Biochemist: An isoleucine lies at the heart of this site on the HPt domain of sensor protein EvgS, from Escherichia coli O157:H7.

The target reads: DLQLMQEILMTFQHETHKDLPAAFHALEAGDNRTFHQCIHRIHGAANILNLQKLINISHQLEITPVSDDSKPEILQLLNSVKEHIAELDQEIAVFCQQNN

The starting minibinder reads: MSLIEKLREMLRQLEEFFEEAEEEGFDPEEIREVLEAQREAAEEGIEAIRNAESEEEAEEAYRKARRKILRELFKWSSRNGGPGKEEFRELAQ

Co-folded model of the target and the binder:
């Protein structure tokens, strides 16, 4: 069902576009619980859609405790998630254009 | 199986899945909210199928209800880290 996949991908975009900035804000605020909740949701969405690159990066973020020592690595991984989501946004736009 | 029977079977499978999810410790209030939304979407679809003036209109109503039900499962699964991904993929076929 082509319409189903389009709706699911648009829902994925909507949710990750909320969760990713929320993750950055939580990290800056030192709210580690909220940070990991945001990452958990991104990882969950990636799992359902079998988005392997996003699964791998978000999994690494989930298992890395937040500390002063880990913060640079966490920011690097979080920026990698941001970059990959931007790539996915373009792929989704092409998919929707080709199938409309 | 009729389009209405397909929606009811889909709901039955989801009710069974969420009963197991609750036993596994997922939040019963979230589960209740998801199932209520799914039941509402199914009832809307069933009513639309019954009122359809053509097979094409009935099929469209079925697909619309099915998409709403699956969107709710996707949203709940995402929030909770991906439980039910096999159920989602199976029902989405």
């Amino acid at each position: 069902d082509l319409q189903l996949m389009q709706e699911i991908l648009m829902t994925f975009q909507h949710e990750t576009h909320k969760d990713l900035p929320a993750a950055f804000h939580a990290l800056e605020a030192g709210d580690n619980r909220t940070f990991h909740q945001c990452i958990h949701r991104i990882h969950g969405a990636a799992n359902i859609l079998n988005l392997q690159k996003l699964i791998n990066i978000s999994h690494q973020l989930e298992i890395t405790p937040v500390s002063d020592d880990s913060k640079p690595e966490i920011l690097q991984l979080l920026n990698s998630v941001k970059e990959h989501i931007a790539e996915l946004d373009q792929e989704i736009a092409v998919f929707c254009q080709q199938n409309n | 199986m009729s389009l209405i029977e397909k929606l009811r079977e889909m709901l039955r499978q989801l009710e069974e899945f969420f009963e197991e999810a609750e036993e596994e410790g997922f939040d019963p209030e979230e589960i209740r909210e998801v199932l209520e939304a799914q039941r509402e979407a199914a009832e809307e679809g069933i009513e639309a199928i019954r009122n359809a003036e053509s097979e094409e209109e009935a099929e469209e109503a079925y697909r619309k209800a099915r998409r709403k039900i699956l969107r709710e499962l996707f949203k709940w699964s995402s929030r909770n880290g991906g439980p039910g991904k096999e159920e989602f993929r199976e029902l989405a076929q």

How do they meet?

Structural biologist: Every structure and binding effect here is computed, not measured. That isoleucine, target Ile48, is surrounded by binder Phe74 and Ser77 from helix 3 and Lys85 and Phe88 from helix 4. Phe74 also reaches target Ile8, Thr11, Phe12, Ala45 and Leu49. Each trial modifies the best design so far, the parent.

Biochemist: What do the binder substitutions S78Q, K85Y and R89D do?

Structural biologist: They are predicted to destabilize the complex greatly, leaving no reliable pose. In the parent, Ser78 rests on target Ala45, Lys85 lies against Ile48, and Arg89 hydrogen-bonds to the Asn47 and Ile48 backbone. Glutamine may be too long, and aspartate cannot donate those bonds.

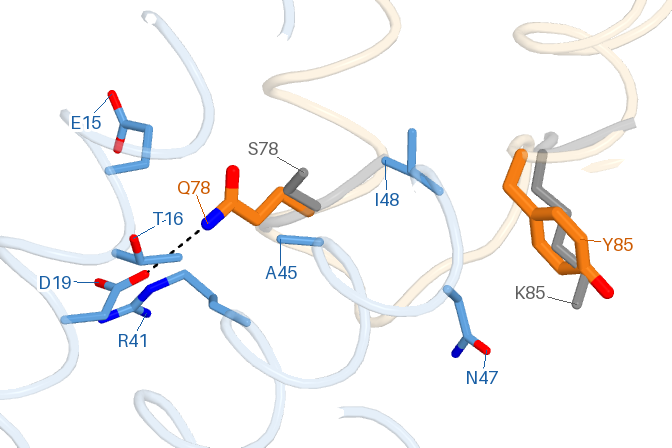
S78Q and K85Y, old side chains gray and new orange, with target residues including Ala45 and Ile48 in blue. Each close-up shows one of several predicted models, with close polar atoms joined by dashes; a bond that most other predictions lack is treated as absent in the text.

Biochemist: And S78L with G81V?

Structural biologist: Strong destabilization is predicted, with no trustworthy placement. Binder Gly81 sits in a loop grazing target His40, Gly44 and Asn47. Both substitutions enlarge small residues, so crowding is plausible.

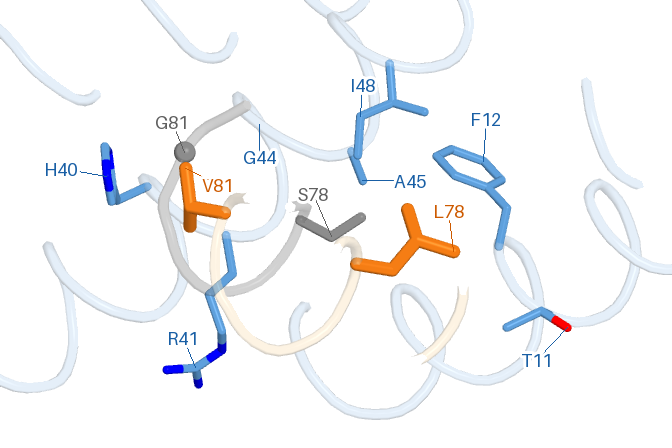
S78L and G81V beside target His40, Gly44 and Ala45.

Biochemist: What about L70Y, S77M, G81Q and K85Q?

Structural biologist: That set is predicted to destabilize the complex. Binder Tyr70 still meets target Leu4, and Gln81 gains contact with target Gly44 and a hydrogen bond to Asn47. But binder Met77 and Gln85 only brush Ile48, and that looser hold may outweigh the gains.

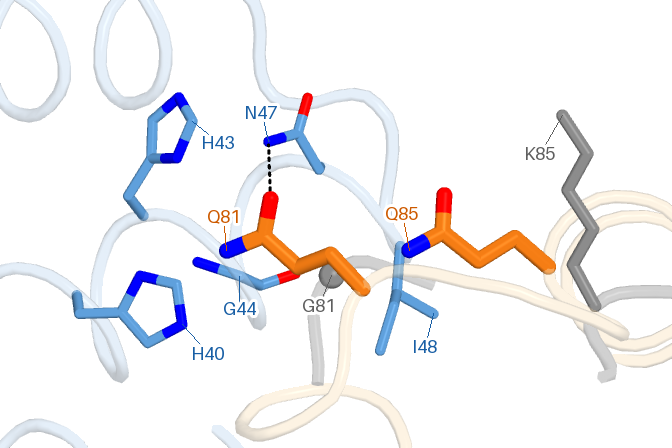
G81Q and K85Q near target Gly44, Asn47 and Ile48, with the old binder overlaid on the new pose.

Biochemist: How do K6D and R8E fare?

Structural biologist: Predicted stability is about the same, so the parent stays. Neither helix 1 position has a lasting target contact, before or after. Binder Arg66 loses its salt bridge to target Asp1, while Arg71 gains one to target Glu7.

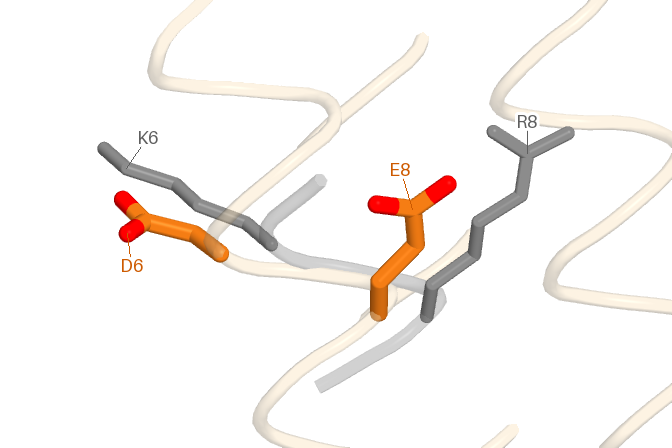
K6D and R8E, with no target residue close enough to draw.

Biochemist: And L70W, S78W, R79D and N80L?

Structural biologist: The complex is predicted to be far less stable, and its pose is uncertain. The parent's residues line helix 3, meeting target Leu4, Ala45, Arg41 and His40 respectively. Tryptophan may not fit where serine does, though no substitution is isolated.

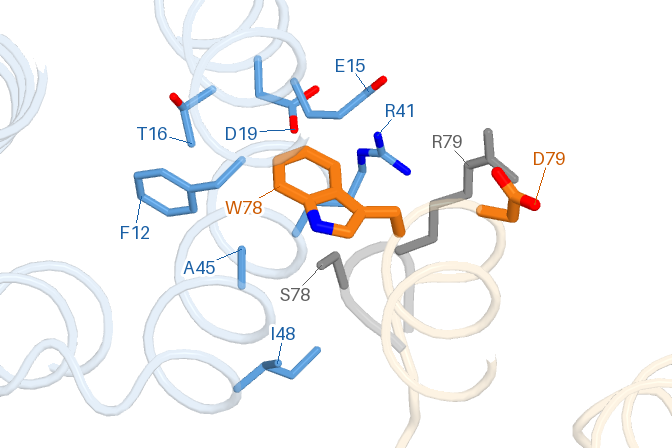
S78W and R79D near target Glu15, Arg41 and Ala45.

Biochemist: What comes of R67H with N80T?

Structural biologist: They are predicted to leave stability essentially unchanged, and are not kept. Binder His67 still lies against target Gln3, Leu4 and Glu7, trading arginine's salt bridge for hydrogen bonds to Asp1 and Glu7. Binder Thr80 retains the bond to target His40, presumably because it involves backbone.

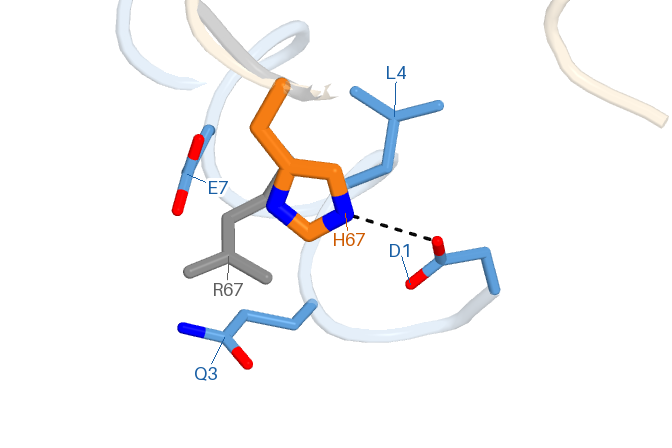
R67H with target Asp1, Gln3, Leu4 and Glu7.

Biochemist: And R67Y, S77Y and G81E?

Structural biologist: These are predicted to destabilize the complex severely. No dependable pose emerges, but tyrosine cannot reproduce binder Arg67's salt bridge to target Glu7, and larger residues at 77 and 81 may obstruct the approach to target Ile48 and Gly44.

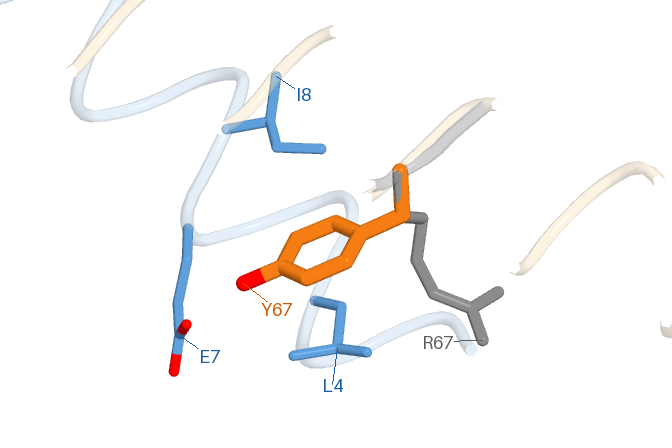
R67Y near target Leu4, Glu7 and Ile8, with the old binder overlaid on the new pose.

Biochemist: What about L70W, G81L and R89Q?

Structural biologist: A large destabilization is predicted, again without a clear pose. Tryptophan may be too bulky against target Leu4, leucine may strain the glycine loop, and glutamine may fall short of the target backbone that binder Arg89 reaches.

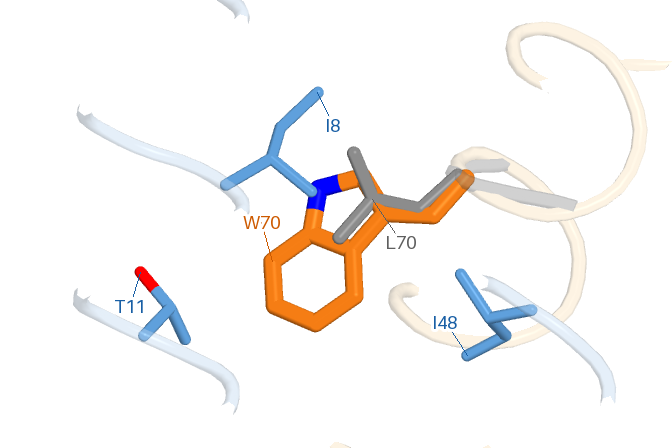
L70W near target Ile8, Thr11 and Ile48, with the old binder overlaid on the new pose.

Biochemist: And R71V with R79D?

Structural biologist: The pair is predicted to stabilize the complex, and this design becomes the parent. The contacts don't explain why. Binder Val71, like the arginine, only skims target Glu7, Ile8 and Thr11. Binder Asp79 still touches target Arg41, which might prefer an acidic neighbor, but it also approaches the like charge of target Glu15.

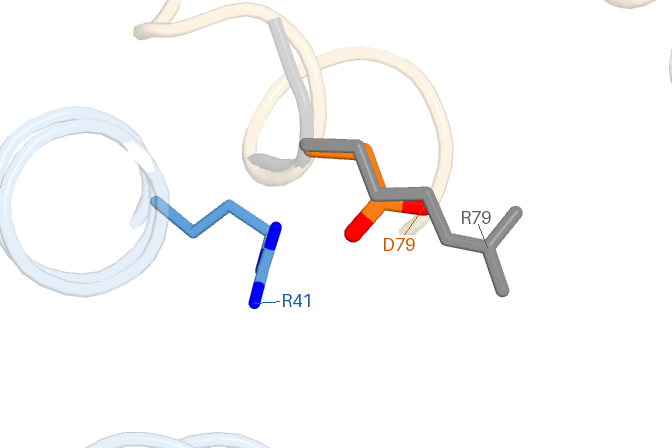
R79D beside target Arg41.

Biochemist: How do M1P, K75L and R89W fare?

Structural biologist: Together they are predicted to stabilize the complex, and all carry forward. Binder Leu75 keeps lysine's contact with target Thr11 and adds Glu15. Trp89 retains the hydrogen bond to the target's Ile48 backbone and now leans on its Met5, while binder Lys85 takes over the bond to Asn47. Pro1 has no lasting contact, and binder Asp79 eases away from target Glu15 and Arg41. Added nonpolar burial may be what helps.

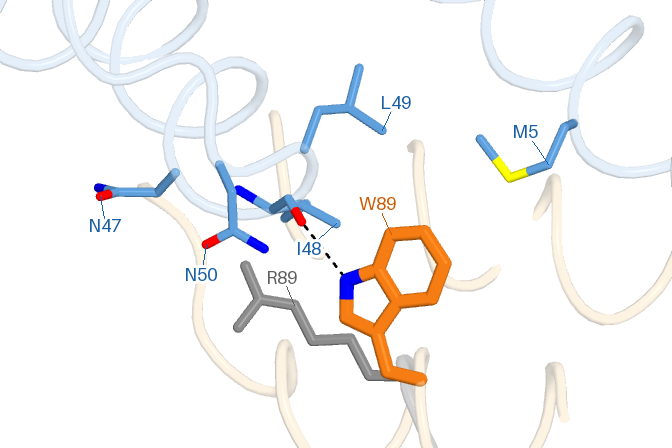
R89W with target Met5, Asn47 and Ile48.

Biochemist: And R66Y, R67W, D79T and F88Y?

Structural biologist: They are predicted to destabilize the complex sharply, with no credible pose. The parent's Arg66 and Arg67 pair with target Asp1 and Glu7, which neutral aromatics cannot do. Tyrosine also brings a hydroxyl to where binder Phe88 meets the nonpolar target Ile8 and Ile48. Either change could be costly.

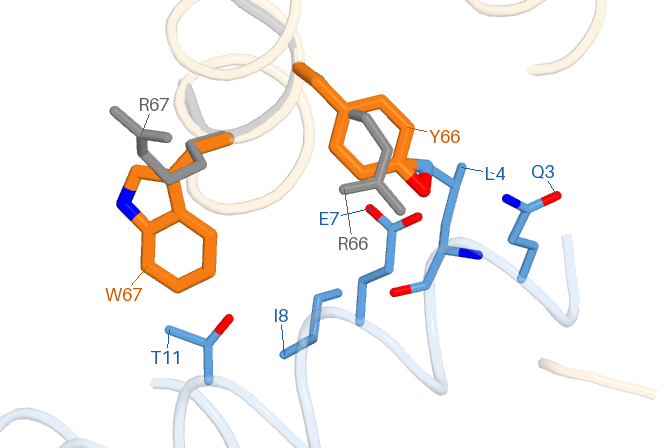
R67W and R66Y near target Gln3, Leu4 and Glu7, with the old binder overlaid on the new pose.

Biochemist: What about E19A, A37E and Q38A?

Structural biologist: Predicted stability hardly moves, and the parent stands. These positions in binder helices 1 and 2 hold no persistent target contact in either version.

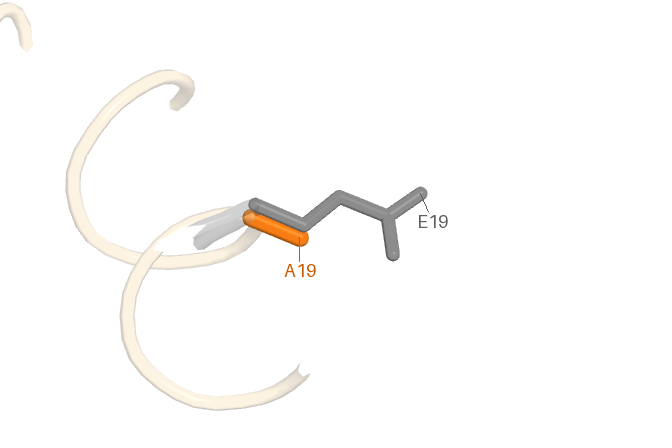
E19A, with no target residue near enough to show.

Biochemist: And F18L with A37E and Q38A?

Structural biologist: This trial is also predicted to be neutral, and is not kept. Neither phenylalanine nor leucine at binder position 18, in helix 1, engages the target.

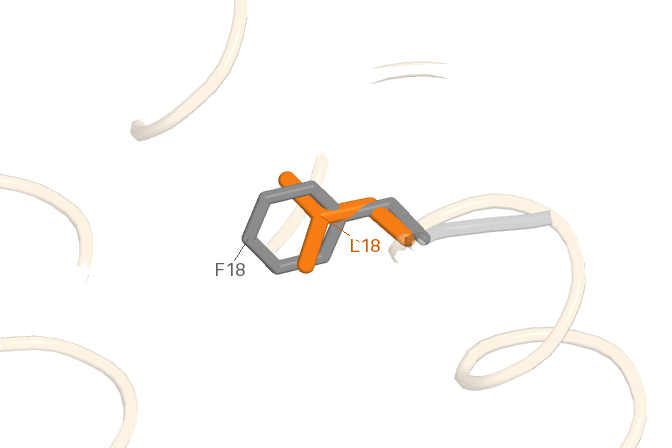
F18L, with no target residue in drawing range.

Biochemist: What do F74W, F88D and W89T do?

Structural biologist: They are predicted to destabilize the complex greatly, and the pose shifts. Binder Trp74 gains target Glu15 and Gly44 but loses Ile8 and Leu49. Binder Asp88 abandons target Ile8 and Ile48, and Thr89 lets go of the target. Dismantling this aromatic cluster probably explains it, though the blame can't be divided.

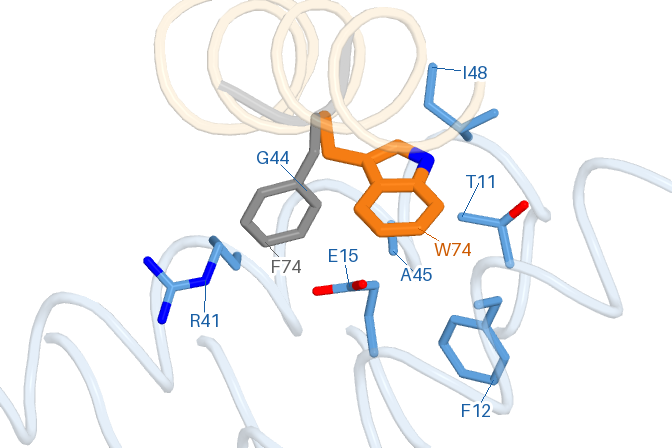
F74W among target Phe12, Glu15, Ala45 and Ile48, with the old binder overlaid on the new pose.

Biochemist: And Q13K, R66K, L73F and P83V?

Structural biologist: They are predicted to stabilize the complex, and are kept. None of the new residues steadily touches the target. Binder position 66 actually loses its salt bridge to target Asp1, while Asp79 returns to target Arg41. These contacts offer no clear explanation.

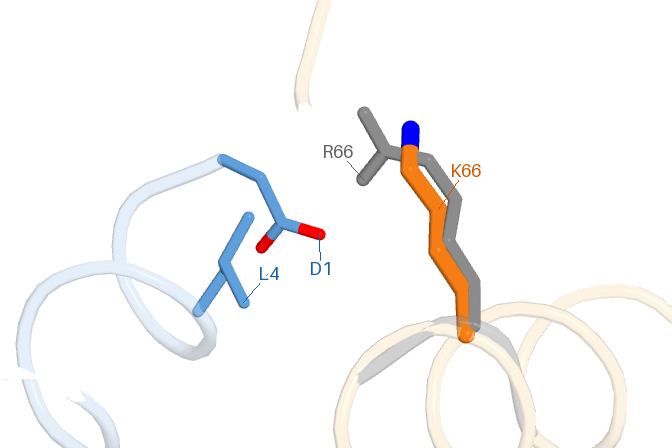
R66K near target Asp1 and Leu4.

Biochemist: Which design comes out best?

Structural biologist: That one, predicted to form a far more stable complex than the start. It carries M1P, Q13K, R66K, R71V, L73F, K75L, R79D, P83V and R89W.

Its sequence is: PSLIEKLREMLRKLEEFFEEAEEEGFDPEEIREVLEAQREAAEEGIEAIRNAESEEEAEEAYRKAKRKILVEFFLWSSDNGGVGKEEFWELAQ

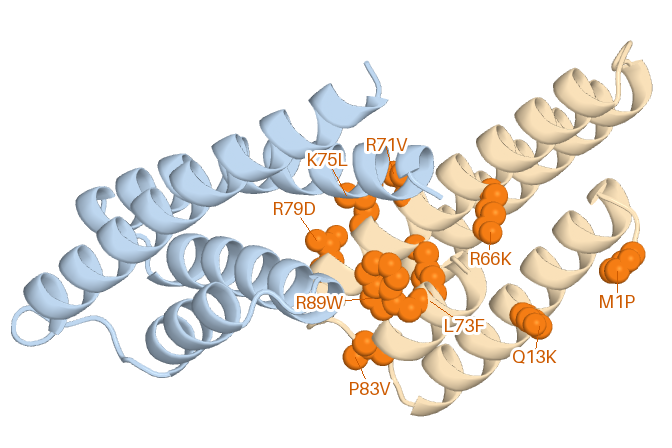
The final complex, target pale blue and binder pale orange, with side chains that differ from the start as orange spheres.

Biochemist: So what does this target want?

Structural biologist: The predictions favor aromatic side chains on its nonpolar patch: binder Phe74 and Phe88 over target Ile8 and Ile48, and Trp89 against target Met5, donating a hydrogen bond to the Ile48 backbone. Along helix 3 they favor aliphatic Leu70, Val71 and Leu75, with Arg67 facing target Glu7 and Asp79 facing target Arg41, although histidine appears tolerated at 67. Binder Lys85 lies along target Ile48 and hydrogen-bonds to Asn47 and Asn50.

They also favor keeping binder Ser77, Ser78 and Gly81 small. The substitutions come in groups, so single-position rules are inferences, but the things to avoid appear to be bulk at those small positions, large aromatics at 67 or 70, and short polar side chains at 88 and 89.